Student: The target is a DUF7673 domain-containing protein, and the binder is an 80-residue minibinder.

Target sequence: MDETTRAAFERLLTIARSDTGQSRRVADFILAWWNAMDLGGFDIADLFAVDEAIARDMATVFAYVASRPVAEYPEAYRTEIEDVIQQWRPDVWAKATEAV

Starting binder sequence: DEKKLKKRLEKEAEKLVDKEFPDRDGKIDNISTANVGEHIYGVMVTFHKKGKKKRVQVVVYVDDDDNITKVELHEQPSIV

A model of the two together, with the target as the first chain:
Amino acid sequence: MDETTRAAFERLLTIARSDTGQSRRVADFILAWWNAMDLGGFDIADLFAVDEAIARDMATVFAYVASRPVAEYPEAYRTEIEDVIQQWRPDVWAKATEAV
Amino acid sequence: DEKKLKKRLEKEAEKLVDKEFPDRDGKIDNISTANVGEHIYGVMVTFHKKGKKKRVQVVVYVDDDDNITKVELHEQPSIV
């Protein structure tokens, strides 16, 4: 992951871990990359409901993912992403930790 | 021909999934093949393990004669 993409992703991750009106939409984007099957997808129309800078960072990250021939996930950020899951998908998190 | 190649690659991908996930539940839910680069194929495999959905990409590298030279498996992260 190049520096530009990493910086964009980290800005998005910081926003997803906050509790603002746009934080949920950013969390939806991040979690869709992590595991959409269990965490849900990203509604593209949410690009019209986030600040321009946020939408540009999403586009940067999406372009990176689209350029990968081999499946790649942001596993270096697992701890932060698990915090996002706990915050925005608390029922899914509870079931996953209960099921062992 | 391309259809025969994709069928061979899917069969090879299923063998690797069976090797890496011998305790998977039943049949493969979905398998599909895409050309993801020059001489590189991505085989997306979806299945169940202990009642949970799993998704993997099996990357297959071929030579100029469509002989398989390398196979990799990349697993989608778990929630926990």
């Amino acid at each position: 992951m190049d520096e530009t993409t990493r910086a964009a992703f980290e800005r998005l991750l910081t926003i997803a871990r906050s509790d603002t009106g746009q934080s949920r939409r950013v969390a939806d984007f991040i979690l869709a990359w992590w595991n959409a099957m269990d965490l849900g997808g990203f509604d593209i129309a949410d690009l019209f409901a986030v600040d321009e800078a946020i939408a540009r960072d999403m586009a940067t990250v999406f372009a990176y993912v689209a350029s990968r021939p081999v499946a790649e996930y942001p596993e270096a950020y697992r701890t932060e992403i698990e915090d996002v899951i706990q915050q925005w998908r608390p029922d899914v998190w509870a079931k996953a930790t209960e099921a062992v | 021909d391309e259809k025969k190649l994709k069928k061979r690659l899917e069969k090879e991908a299923e063998k690797l999934v069976d090797k890496e996930f011998p305790d998977r539940d039943g049949k493969i839910d979905n398998i599909s093949t895409a050309n993801v680069g020059e001489h590189i194929y991505g085989v997306m495999v979806t299945f169940h393990k202990k009642g949970k959905k799993k998704r993997v990409q099996v990357v297959v590298y071929v030579d100029d004669d469509d002989n398989i030279t390398k196979v990799e498996l990349h697993e989608q992260p778990s929630i926990v």

What is the site like?

Tutor: It combines helical target residues, including Trp34, Met37, Asp38, Leu39, Val92 and Trp93, with loop residues such as Asn35, Pro69, Val70, Ala71 and Tyr73. All structures and outcomes here are computed, not measured, with each substitution judged by its predicted interface. The starting binder has no reliable placement on the target.

Student: What happens with Thr46Gln/Ile79Val, in the binder's second strand and terminal loop?

Tutor: The modelled interface improves, and this variant becomes the parent sequence, the one later substitutions build on. Val79 nestles among target Asp38, Leu39, Ile85, Val92, Trp93 and Ala96, while Gln46 makes no consistent contact. A compact nonpolar side chain plausibly suits that mostly hydrophobic pocket, but neither substitution can be credited separately.

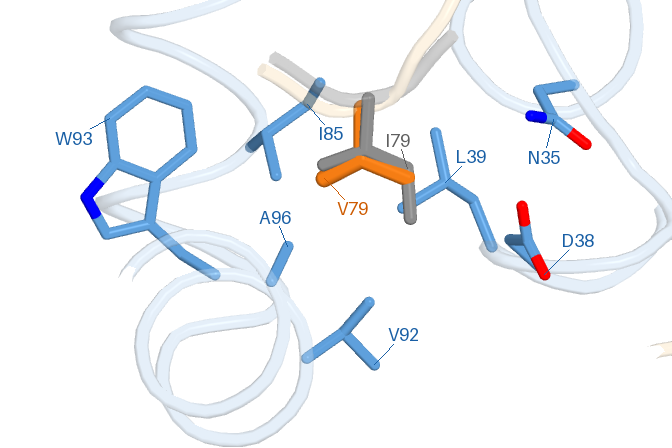
Ile79Val, with the old side chain gray, the new one orange, and target residues including Leu39, Val92 and Trp93 blue. The close-ups each come from a single predicted structure, whose polar contacts are dashed; the discussion ignores those that don't recur across predictions.

Student: And Lys52Arg/Gln76His/Pro77Asn, in the third strand and terminal loop?

Tutor: It ranks far lower, and the binder's placement becomes uncertain. In the parent sequence, Lys52 grazes target Asp38, Gln76 rests against target Asn35 and Tyr73, and Pro77 meets target Trp34, Tyr73 and Glu75 while its backbone hydrogen-bonds to Asn35. Disturbing that loop is a likely cause.

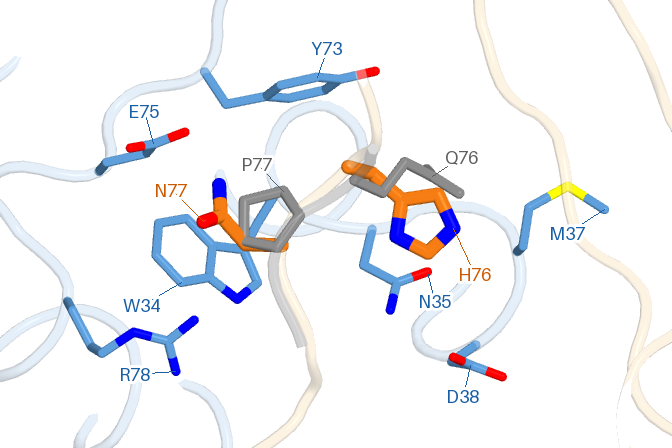
Gln76His/Pro77Asn beside target Trp34, Asn35 and Tyr73.

Student: What about Arg55Gln/Gln76Lys/Val79Ile, in those same segments?

Tutor: The ranking is essentially unchanged, so the parent sequence stays. Gln55 lies against target Met37 as arginine does, and Lys76 keeps target Asn35 and Tyr73 while adding Met37. Ile79 loses target Ile85 and Trp93, and Pro77 loses target Glu75. Gains and losses may cancel.

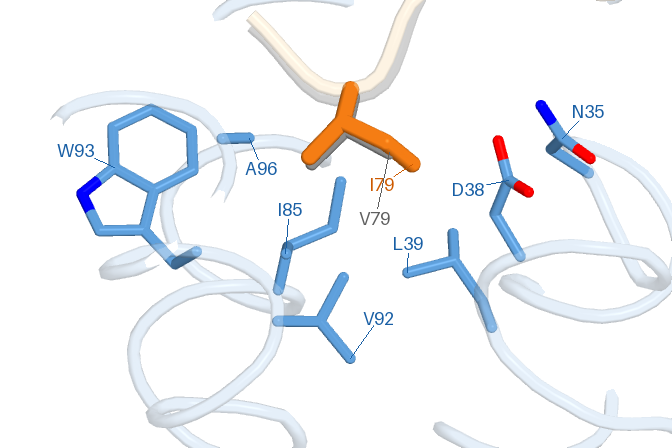
Val79Ile among target Leu39, Ile85, Val92 and Trp93.

Student: How does Val36Ile/Gln57Leu/Gln76Arg fare?

Tutor: The modelled interface deteriorates, leaving no dependable arrangement. Besides altering loop residue 76, this replaces first-strand Val36, which touches target Pro69, and third-strand Gln57, which hydrogen-bonds to the backbone of target Pro69 and Ala71. Leucine's side chain cannot make those bonds, which may contribute.

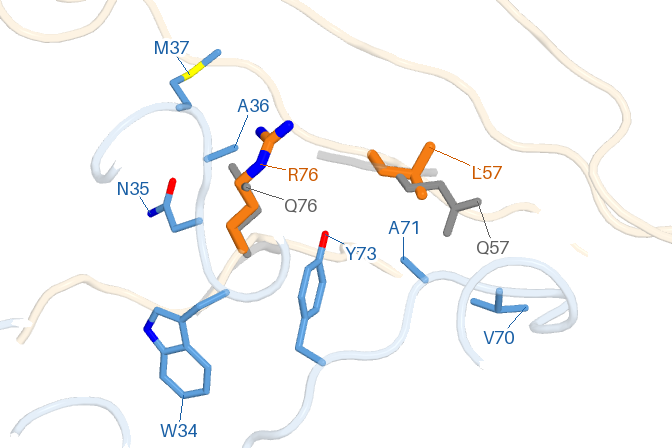
Gln57Leu/Gln76Arg near target Asn35, Val70, Ala71 and Tyr73.

Student: And Arg24Lys/Gly37Ala/His74Met?

Tutor: This ranks higher, and all three are carried forward. Ala37, in the first strand, reaches target Pro69, which glycine does not. Met74, in the fourth, keeps histidine's contacts with target Val70 and Ala71, loop residue 24 stays out of contact, and Gln57 loses target Val70. The added methyl may fill a small gap, though its effect is not isolated.

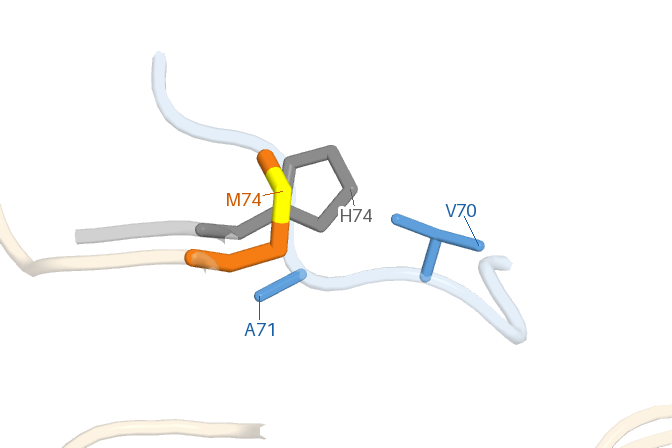
His74Met beside target Val70 and Ala71.

Student: What does Pro77Val do alone?

Tutor: The modelled interface deteriorates sharply, and the binder has no settled position. Proline's ring fits against target Trp34 and Tyr73 and restricts its own backbone, perhaps aligning the hydrogen bond to target Asn35. Valine is also nonpolar but lacks that constraint.

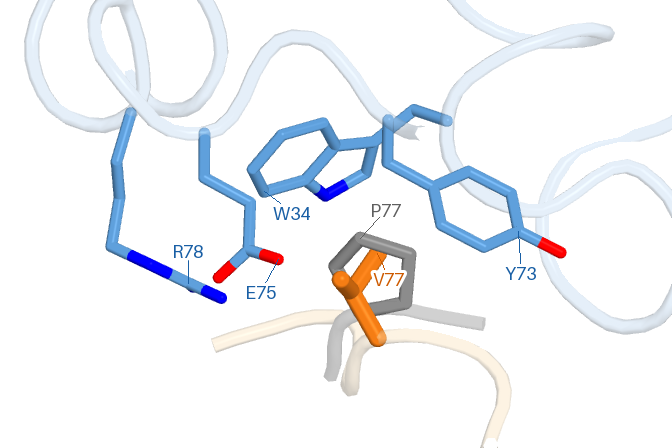
Pro77Val near target Trp34, Tyr73 and Glu75.

Student: And Arg55Tyr?

Tutor: It ranks lower. Both side chains lie against target Met37, so the contacts do not explain the difference.

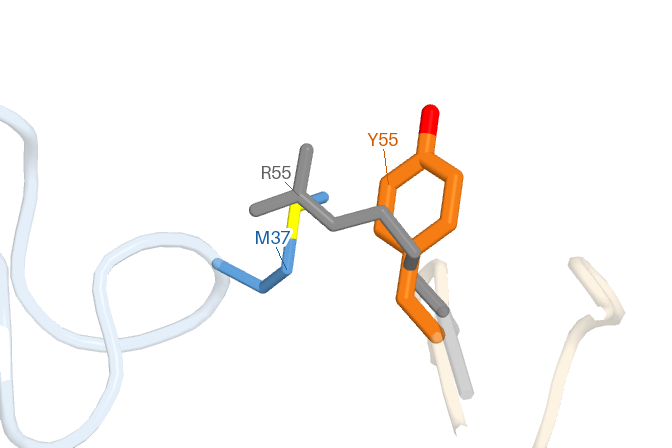
Arg55Tyr beside target Met37.

Student: What comes of Ile40Met/Lys53Arg/Met74His, across the second, third and fourth strands?

Tutor: The modelled interface improves, giving a new parent sequence. Met40 gains target Pro69. Arg53 keeps lysine's contact with target Met37, adding a hydrogen bond to its backbone and a salt bridge to target Asp38. His74 touches only target Val70. Elsewhere, Gln46 reaches target Met37 and Gln57 regains target Val70, while Ser78 loses its hydrogen bonds to target Arg78. Arginine's branched, charged tip can engage several acceptors and may help, as may methionine's reach.

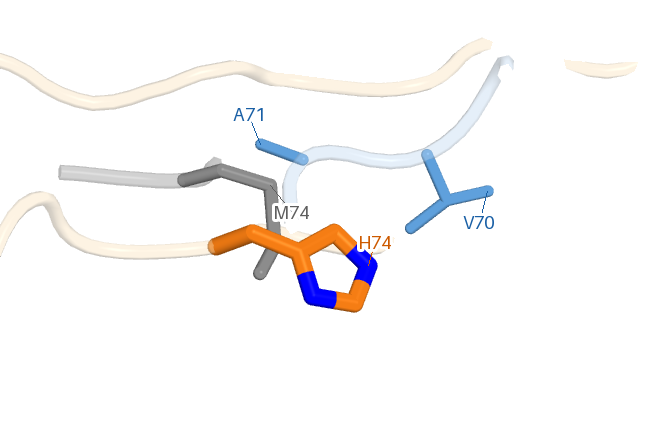
Met74His beside target Val70 and Ala71.

Student: What about Arg53Leu/Gln57Ser/Glu72Leu?

Tutor: That variant ranks much lower. Leu53 still touches target Met37 but loses the hydrogen bond and salt bridge. Ser57 merely brushes target Ala71, and fourth-strand Leu72 loses glutamate's faint contact with target Val70. Ala37 also loses target Pro69. The missing polar bonds probably matter, although Ser78 recovers its own to target Arg78.

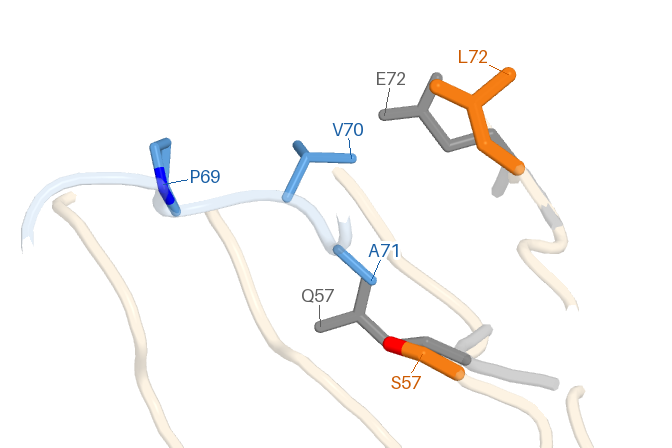
Gln57Ser/Glu72Leu near target Pro69, Val70 and Ala71.

Student: And Met40Gln/Arg55Glu?

Tutor: It falls far down the ranking, with no trustworthy placement. Glutamine brings a polar amide where methionine meets target Pro69, and glutamate reverses the charge beside target Met37, whose neighbour Asp38 is acidic. Either could be responsible.

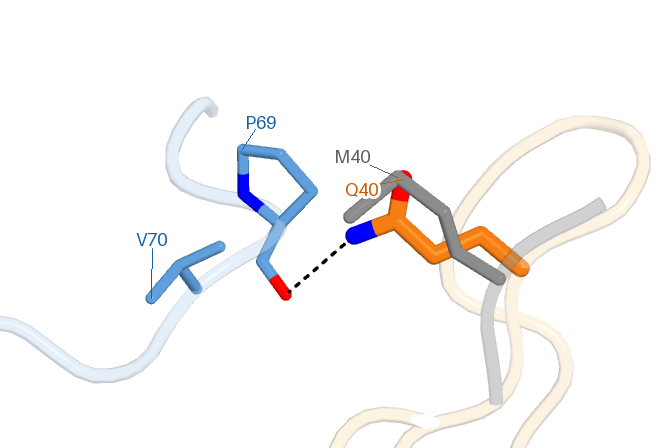
Met40Gln beside target Pro69 and Val70.

Student: How about Arg55Ala/Pro77Gln?

Tutor: The modelled interface deteriorates badly, and the docking is again uncertain. Alanine removes most of the side chain lying against target Met37, and glutamine removes the ring facing target Trp34 and Tyr73. Given Pro77Val, losing proline may be enough.

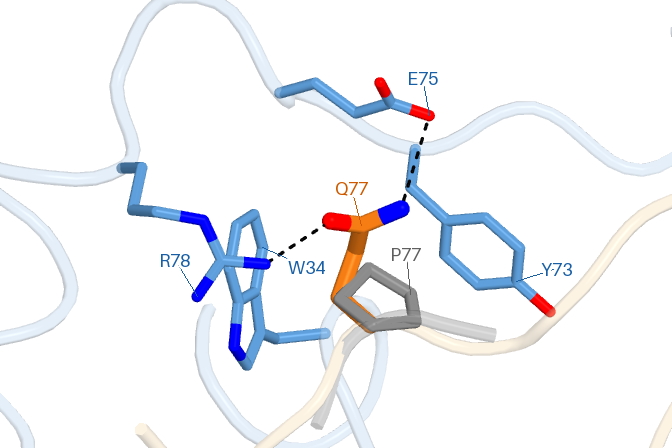
Pro77Gln near target Trp34, Tyr73 and Glu75.

Student: What does Met40Leu/Arg53Lys/Val79Ile do?

Tutor: It ranks below the parent sequence. Leu40 keeps target Pro69, and Ile79 trades target Ile85 for Trp93. Lys53 touches target Met37 without arginine's hydrogen bond or salt bridge, suggesting that positive charge alone is insufficient there.

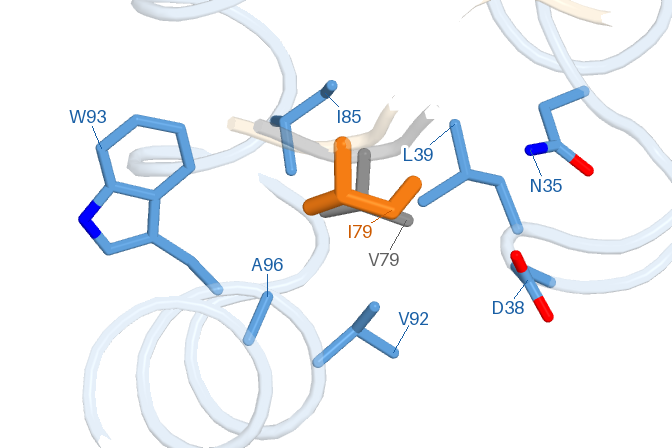
Val79Ile among target Leu39, Ile85, Trp93 and Ala96.

Student: And Ala37Ile?

Tutor: The modelled interface deteriorates greatly. Ile37 loses alanine's contact with target Pro69, Gln57 loses its hydrogen bond to that residue, and Arg53 its salt bridge to target Asp38. A bulky, branched side chain may shift the whole sheet.

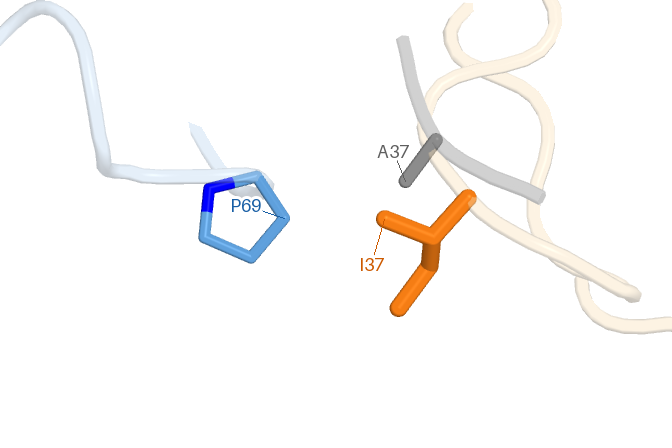
Ala37Ile beside target Pro69.

Student: What about His74Tyr/Glu75Phe/Gln76Thr, where the fourth strand enters the loop?

Tutor: This ranks lower. Tyr74 keeps target Val70, and Phe75, like the glutamate it replaces, only skims target Tyr73. Thr76 retains target Asn35 and hydrogen-bonds to Tyr73. However, Ala37 loses target Pro69 and Arg53 loses its salt bridge, which may outweigh the new bond.

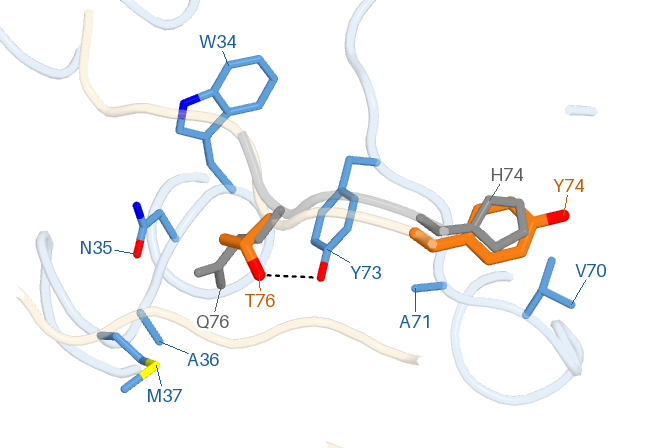
His74Tyr/Gln76Thr near target Asn35, Val70 and Tyr73.

Student: And Ala37Leu/Lys52Leu/Val79Ile?

Tutor: The modelled interface deteriorates. Leu37 still meets target Pro69, but Leu52 loses lysine's light contact with target Lys95 and Ala96, and Ile79 loses target Ile85 and Val92. Poorer seating in the pocket may contribute, even though Gln76 gains a hydrogen bond to the backbone of target Trp34.

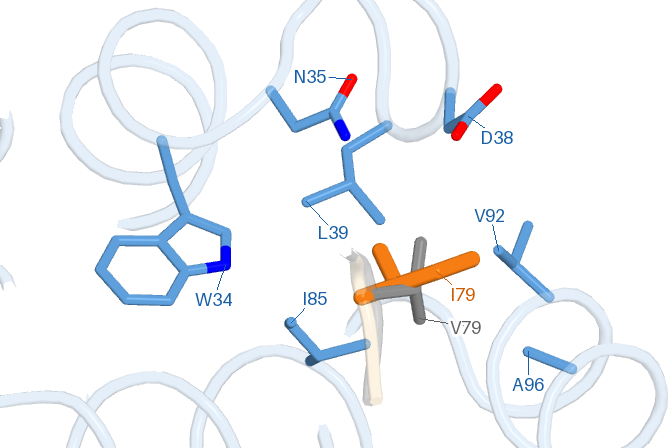
Val79Ile near target Asp38, Leu39, Ile85 and Val92.

Student: How does His74Trp fare?

Tutor: It ranks far lower, and the binder cannot be placed reliably. Histidine, methionine and tyrosine can all lie against target Val70, so tryptophan's fused rings may be too bulky there.

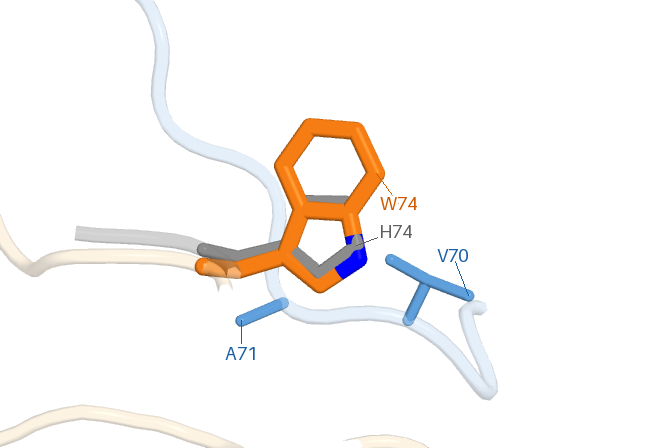
His74Trp beside target Val70 and Ala71.

Student: And Lys54Leu, in the third strand?

Tutor: The variant ranks lower. Lysine's marginal contact with target Met37 disappears, Gln46 loses that residue too, and Arg53 loses both its hydrogen bond and its salt bridge. Lys52 pairs with target Asp38 instead, apparently without compensating. The effect seems mostly indirect.

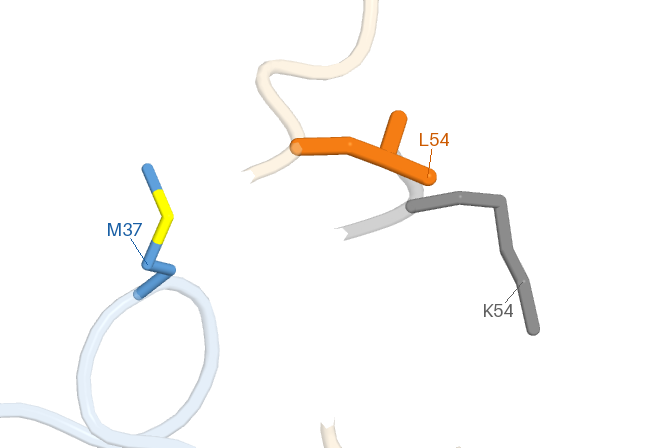
Lys54Leu near target Met37.

Student: What about Leu9Phe, in the first helix?

Tutor: The modelled interface improves, and Phe9 joins the parent sequence. Neither residue has a consistent target contact, so the contacts offer no explanation. Better packing within the binder is one possibility.

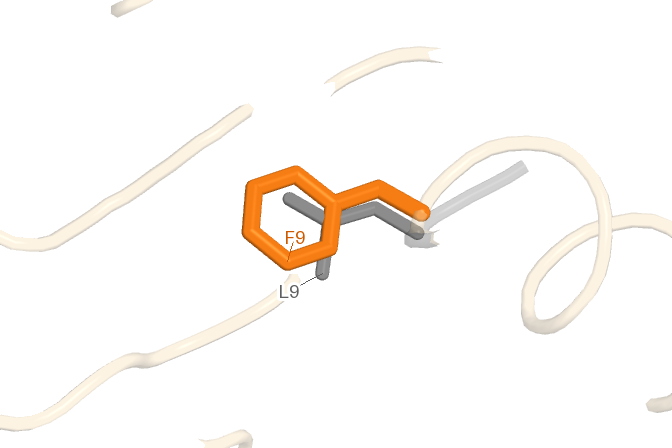
Leu9Phe, with no target residue close enough to show.

Student: And Thr33Ser, in the first strand?

Tutor: It ranks lower. Neither side chain steadily touches the target, yet Arg53 loses its salt bridge to target Asp38. Threonine favors strands more than serine does, so the sheet may be less well supported.

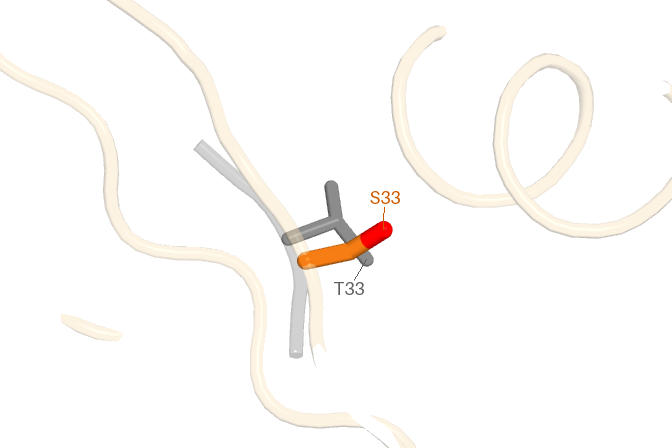
Thr33Ser, with no target residue near enough to draw.

Student: Which design ranks highest overall?

Tutor: The Leu9Phe variant, which ranks far above the start and has a confidently predicted interface. Altogether it carries Leu9Phe/Arg24Lys/Gly37Ala/Ile40Met/Thr46Gln/Lys53Arg/Ile79Val.

Its sequence is: DEKKLKKRFEKEAEKLVDKEFPDKDGKIDNISTANVAEHMYGVMVQFHKKGKRKRVQVVVYVDDDDNITKVELHEQPSVV

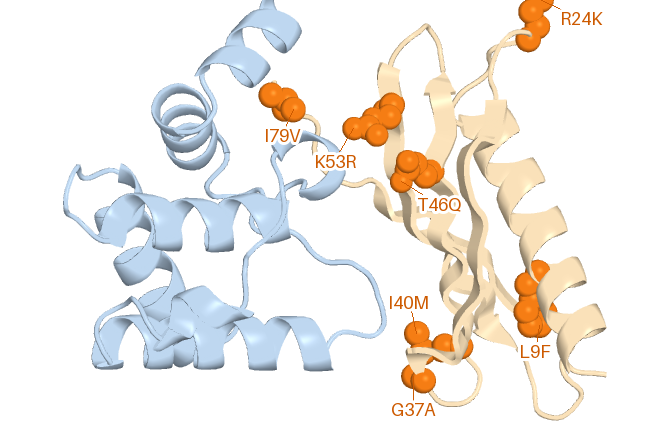
The whole final complex, with the target pale blue, the binder pale orange, and side chains that differ from the start as orange spheres.

Student: So what does this target want from a binder?

Tutor: The predictions favor a sheet and a terminal loop working together. On the sheet, Val36, Ala37 and Met40 give target Pro69 a nonpolar surface, while Val59 and His74 cover target Val70. Gln57 offers an amide to the backbone of target Pro69 and Ala71. The long side chains of Arg53 and Arg55 lie against target Met37, with Arg53 also bonding to its backbone and pairing with target Asp38.

In the loop, polar Gln76 and rigid Pro77 engage target Asn35 and Tyr73, and the backbone of Ser78 hydrogen-bonds to target Trp34. Compact, hydrophobic Val79 occupies the pocket, with Val80 against target Trp93, Ala96 and Thr97.

The predictions argue most clearly against replacing Pro77, or putting isoleucine at binder position 37 or tryptophan at 74. Arg55Tyr, Lys54Leu and Thr33Ser are also disfavored, the latter two despite little or no direct contact. Keeping Arg53, Gln57 and Val79 looks preferable as well, though that evidence comes from combined substitutions, and isoleucine at 79 is tolerated in one variant.